# A nanobody against a Dual OB-containing protein, one mutant at a time

The surface this nanobody covers takes in the target's N-terminus, several strands and the surrounding loops, mixing aromatic and aliphatic side chains with polar groups and exposed backbone. The target is a Dual OB-containing domain-containing protein from Gammaproteobacteria.

Target sequence: MPLITFIVLAKSIKHKKFCIAGKRFSNGTIGEWIRPVNATDSNSDALTYNDIEYSNNQRPELFHITSFSYLKKTPHEIQCENYSIDTSFYWRKSGVFNKLNINQLLDNPQNLWYNNFSSYNGENDRFPIALVKRPMQSLYFVNVCNLKIRVKRECIDFGNDLKRFRGFFTYNGINYGLIITDPKIYSAYGQQKEDTYDFGDCYITFSTAPHTDEYCYKFITAIIK

Starting nanobody: QVQLQESGGGLVQPGGSLRLSCSASGSTSLIAAMGWYRQALGKQRELVANILSDGFTTYIDSVKGRFTISRDNAKNMVYLQMNSLKPEDTAVYFCNAEDQPPKRGGPPQVYWGQGTQVTVSS

All structures and binding changes here are predictions from a model that scores interfaces, with nothing measured. Each mutant is compared with the parent, the best design so far, and replaces it only by ranking higher. Numbering is sequential along each chain, with no antibody scheme, and residues are the nanobody's unless marked as the target's.

## 1. L52A+S53D+F56I

Q: In CDR2, L52 rests against target R92, S53 hydrogen-bonds to the target's M1 backbone, and F56 lies against target T5, F25, I65 and S94. What if all three change?

A: The mutant ranks far lower, and the model cannot place it reliably. Lost hydrophobic bulk or the added charge could be responsible.

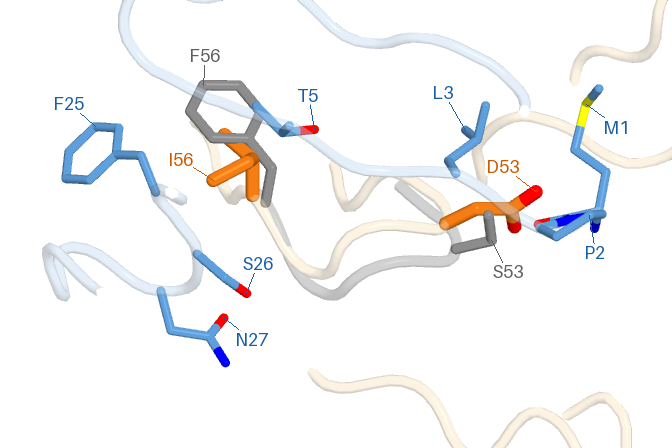
F56I and S53D laid onto the parent's pose near target M1, T5 and F25, with old side chains gray, new ones orange and the target blue. Throughout, dashed lines are the polar contacts of just the one model drawn; a bond that most other predictions lack is treated as absent in the text.

## 2. S53R+F56S+P101T

Q: S53 bonds to target M1, F56 covers the patch around target F25, and CDR3's P101 grazes target F89. How do arginine, serine and threonine fare?

A: They underperform badly in silico, with no dependable pose. Losing the ring at 56 is a shared suspect with mutant 1, though both also alter 53.

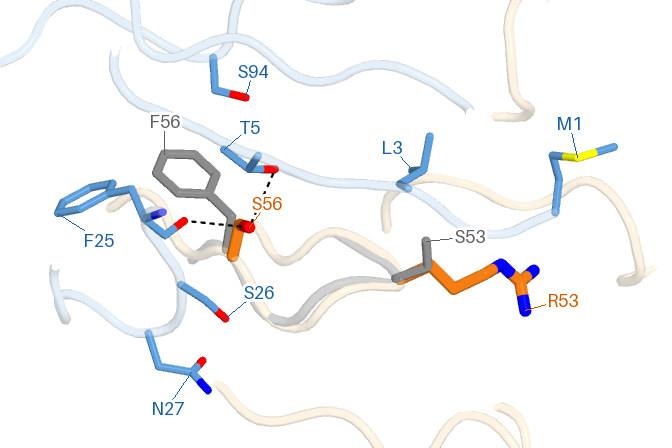
F56S and S53R beside target M1, T5, F25 and S94.

## 3. A32S+S53T+T58V

Q: CDR1's A32 touches target M1, S53 bonds to that residue's backbone, and T58 skims target S94. What do three modest substitutions do?

A: The modelled interface improves, making this the parent. S32 touches target L3 and hydrogen-bonds to target R92, T53 keeps the backbone bond, and V58 stays marginal. P101 also gains a backbone bond with target Y90. Small hydroxyl side chains may suit this spot, but no substitution is isolated.

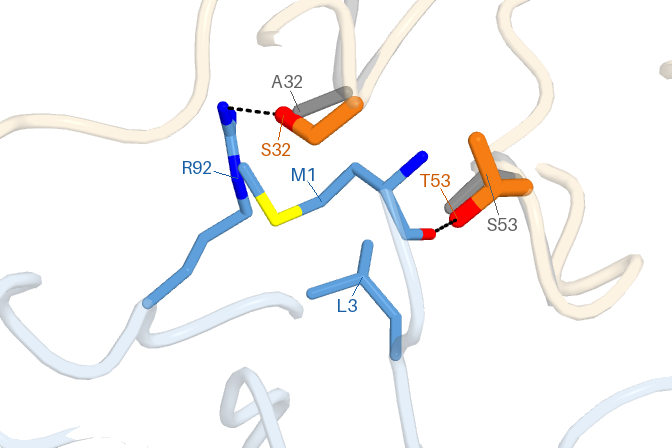
A32S and S53T with target M1, L3 and R92.

## 4. S32Y+D54N+G55M

Q: S32 meets target L3 and R92, D54 hydrogen-bonds to target T5 and S26, and G55 brushes target S26 and N27. What follows from tyrosine, asparagine and methionine?

A: The mutant ranks lower. Y32 lies against target M1, L3 and R92, and M55's backbone bonds to target N27. However, N54 loses the bonds to target S26 and the T5 backbone, and T53 lets go of target M1. Those losses may outweigh the gains.

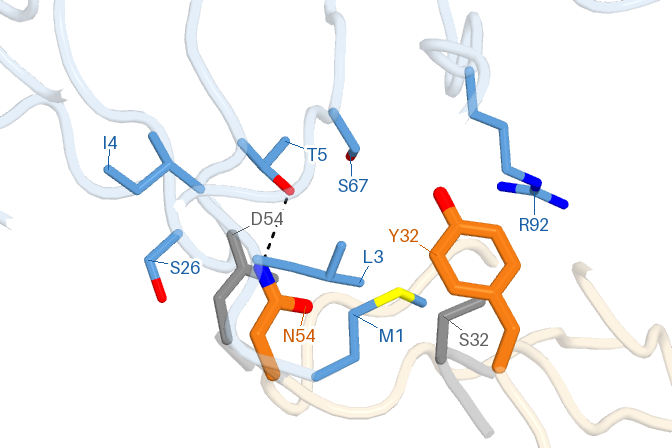
D54N and S32Y with target M1, L3, T5, S26 and R92.

## 5. P101Y

Q: P101 sits against target S55 and Y90, bonding backbone to backbone with the latter. What does tyrosine do here?

A: It outperforms in silico and is carried forward. Y101 keeps the same partners, probably covering them more fully. S29 gains a backbone bond with target M1, while target R92 loses its hydrogen bond to S32 and its salt bridge to E98.

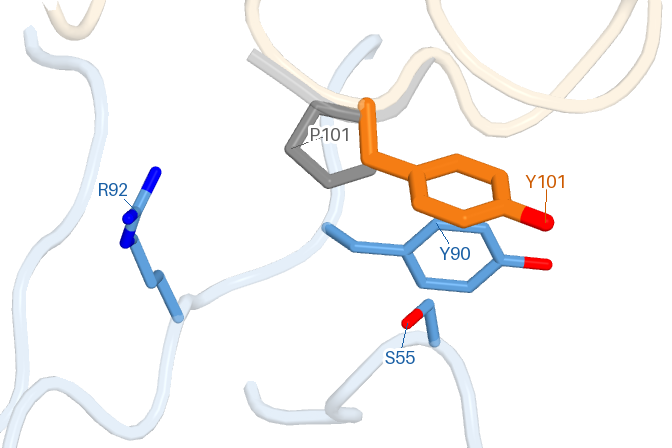
P101Y with target S55, Y90 and R92.

## 6. Q100E

Q: Q100 touches target M1 and F89 and hydrogen-bonds to the target's Y90 backbone. What if its amide becomes an acid?

A: By the model, the mutant is much less likely to bind, and its placement is uncertain. A negative charge may be costly to bury beside these nonpolar side chains.

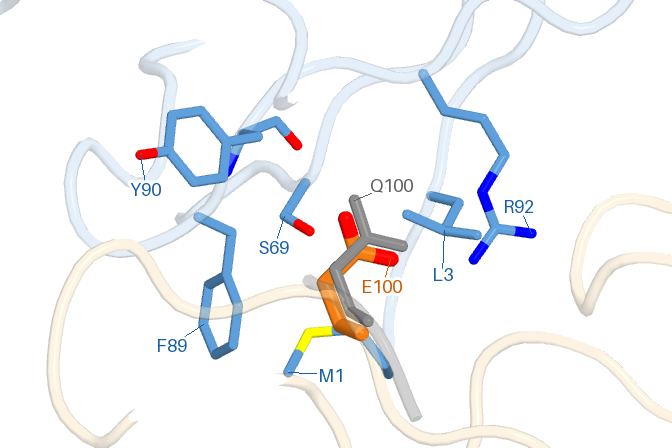
Q100E near target M1, F89 and Y90.

## 7. A33V+F56Y+Q100G

Q: A33 grazes target R92, F56 covers target T5, F25, I65 and S94, and Q100 reaches target M1, F89 and Y90. How do valine, tyrosine and glycine compare?

A: The combination ranks higher and becomes the parent. V33 remains peripheral, Y56 keeps the ring's partners, and G100 makes only faint contact. The contacts don't explain the gain, but Q100's hydrogen bond appears dispensable, which points to charge as the trouble with Q100E.

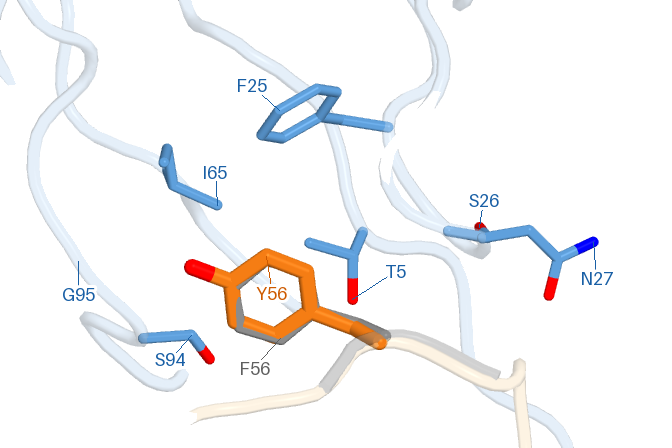
F56Y with target T5, F25, I65 and S94.

## 8. K103Y

Q: K103 lies along target T87 through Y90 and hydrogen-bonds to the backbone of target N50, T87 and S88. Can a ring take its place?

A: The modelled interface deteriorates sharply. Y103 touches target S88 and F89 but makes none of those bonds, and P102 leaves target F89. Lysine's long chain and amine seem suited to reaching backbone carbonyls.

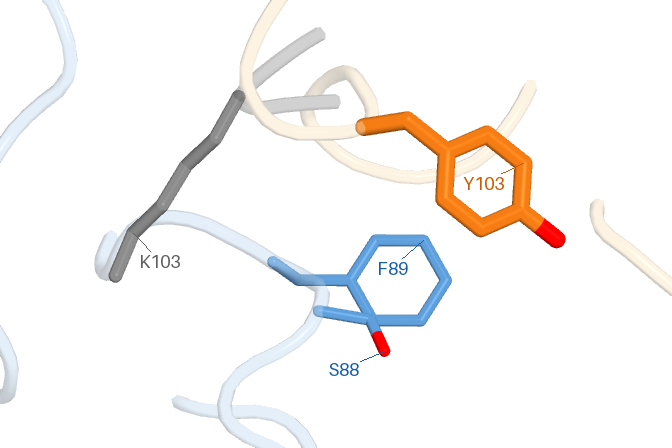
K103Y by target S88 and F89, with the parent laid onto the new pose.

## 9. Y101P

Q: Y101 contacts target S55 and Y90. What happens when proline returns?

A: The reversion is expected to hurt greatly, and no reliable pose emerges. Proline was workable earlier, so the design may now depend more on tyrosine, perhaps because Q100's contacts are gone.

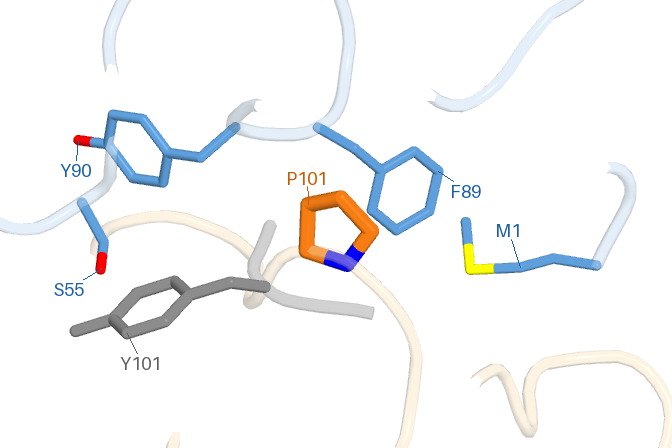
Y101P laid onto the parent's pose near target S55, F89 and Y90.

## 10. D54E+G55S+P102G

Q: D54 bonds to target T5 and S26, G55 skims target S26 and N27, and P102 rests on target F89. What comes of lengthening two and trimming the third?

A: A steep drop in rank follows, with no trustworthy placement. Crowding in CDR2 and a looser CDR3 are both plausible causes.

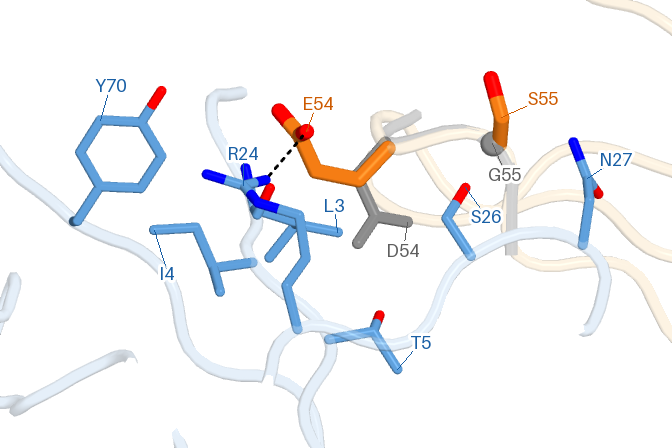
D54E and G55S near target T5, S26 and N27.

## 11. S32R+Y56Q+G100N

Q: S32 touches target M1, Y56 covers the target's F25 patch, and G100 has little contact. How do arginine, glutamine and asparagine do?

A: The mutant underperforms heavily in silico, and its pose shifts. R32 sits close to target R92, a like charge. Q56 trades the patch for a bond to the target's L3 backbone, and N100 touches target F89. S29, I31 and T53 all lose their bonds to target M1. Repulsion and the missing ring may both contribute.

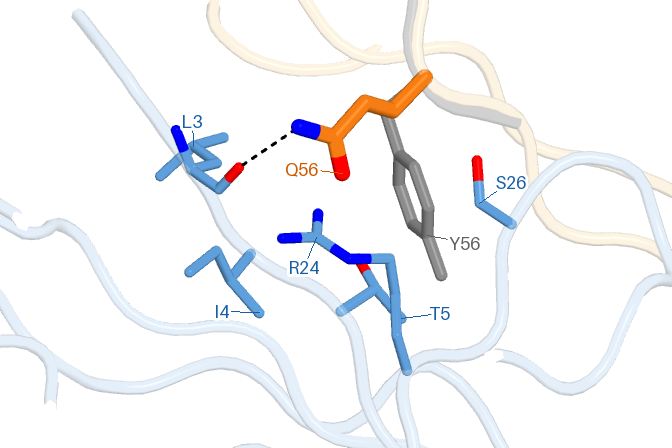
Y56Q near target L3, T5 and S26, with the parent laid onto the new pose.

## 12. D54E

Q: D54 touches target L3 and I4 and bonds to target T5 and S26. Does one extra methylene matter?

A: Yes, the mutant ranks lower. E54 still bonds to target T5's side chain but loses its backbone and target S26, as asparagine did. The site seems to prefer a carboxylate at aspartate's reach.

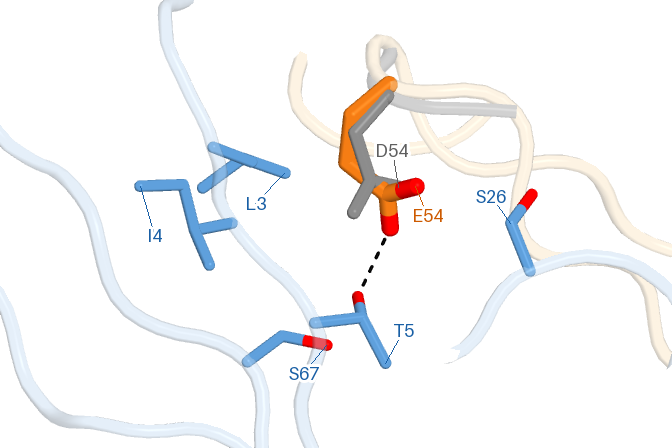
D54E with target L3, I4, T5 and S26.

## 13. Y56F+P102I+P108L

Q: Y56 covers the target's F25 patch, P102 meets target F89, and P108 has no steady partner. What do more hydrophobic residues bring?

A: The modelled interface deteriorates. F56 and I102 keep the same partners and L108 finds no lasting one, while K103 stops resting against target T87. Replacing prolines may disturb CDR3, though the lost hydroxyl could also matter.

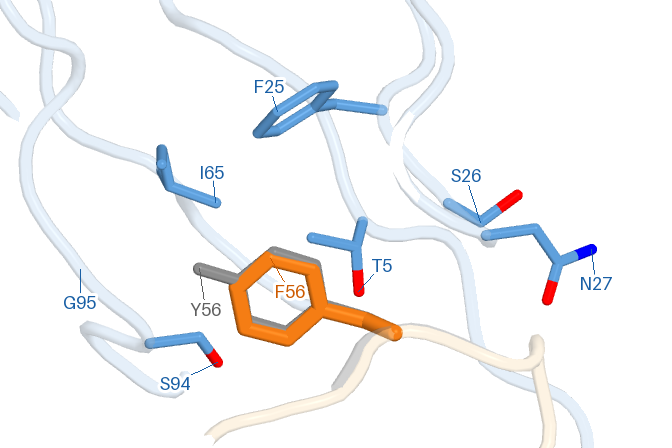
Y56F with target T5, F25, I65 and S94.

## 14. Y56D

Q: Y56 spans target T5, F25, I65 and S94. What does aspartate alone do?

A: The model finds binding far less likely. D56 keeps target T5 and forms hydrogen bonds with target S26 and N27, but abandons the rest. Polar bonds apparently cannot replace a ring over this largely hydrophobic patch.

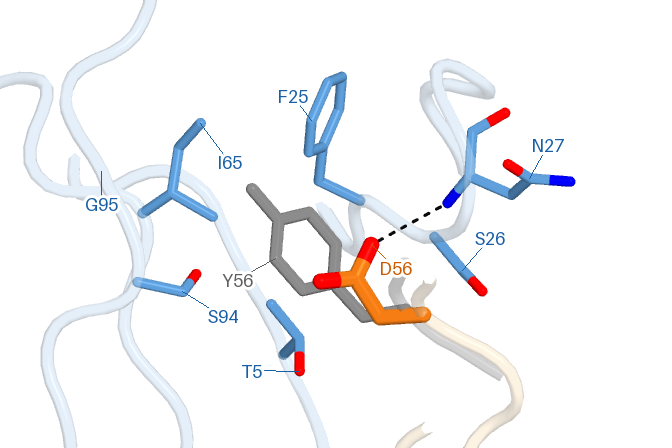
Y56D with target T5, F25, S26, N27 and I65.

## 15. G55T+G100E+K103S

Q: G55 and G100 only brush the target, while K103 bonds to the backbone of target N50, T87 and S88. What if all three are swapped?

A: The mutant ranks far lower, and the model settles on no convincing pose. Glutamate at 100 and the loss of K103 each fared badly alone, so either might suffice.

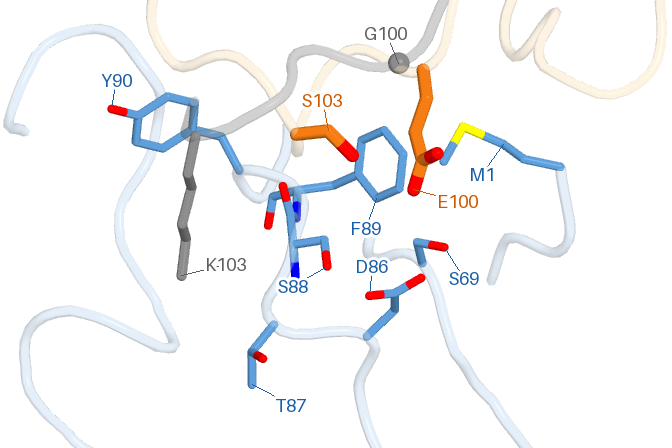
K103S and G100E laid onto the parent's pose near target M1, T87, S88 and F89.

## 16. Y56F+Y101V+P107I

Q: Y56 covers the target's F25 patch, Y101 meets target S55 and Y90, and P107 has no lasting contact. How do phenylalanine, valine and isoleucine fare?

A: Together they are expected to hurt. F56 keeps its partners and I107 gains no steady one. V101 holds target Y90 but misses target S55, so reduced coverage is a plausible cause.

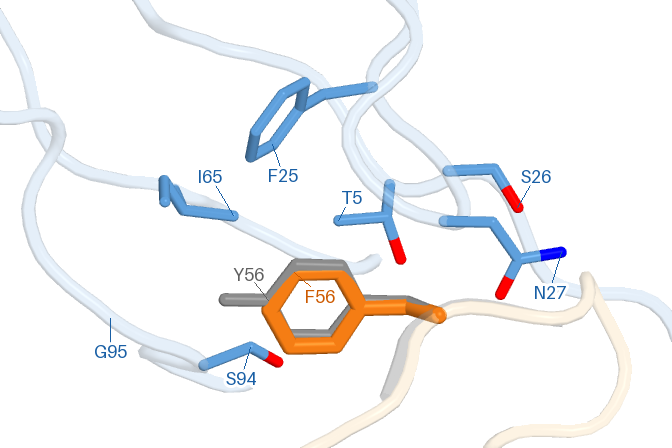
Y56F beside target T5, F25, I65 and S94.

## What this target wants

The best design is mutant 7, which carries A32S+A33V+S53T+F56Y+T58V+Q100G+P101Y. It ranks far above the start, with a confidently predicted interface.

Final nanobody: QVQLQESGGGLVQPGGSLRLSCSASGSTSLISVMGWYRQALGKQRELVANILTDGYTVYIDSVKGRFTISRDNAKNMVYLQMNSLKPEDTAVYFCNAEDGYPKRGGPPQVYWGQGTQVTVSS

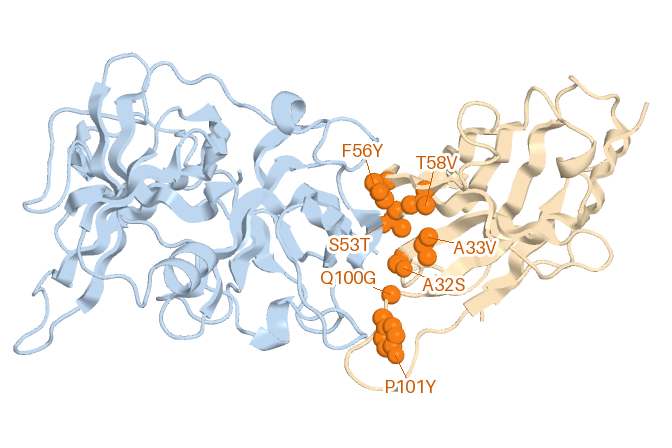
The final complex, with the target pale blue, the nanobody pale orange and side chains that differ from the start as orange spheres.

In CDR2, the predictions favor aspartate at 54, bonding to target T5 and S26, and an aromatic ring at 56 over target F25 and I65. Tyrosine may edge out phenylalanine, but that swap is never tested alone. In CDR3, they favor tyrosine at 101 against target S55 and Y90, and lysine at 103 reaching the target's backbone. Target M1 is held by the backbone of S29 and I31 and by a small hydroxyl side chain at 53.

More tentatively, the model prefers a small residue at 32, glycine at 55 and proline at 102. It disfavors glutamate at 100, a longer acid at 54 and polar replacements for the ring at 56. The salt bridge between E98 and target R92 looks optional: it disappears in a mutant that ranks higher and returns in several that rank lower.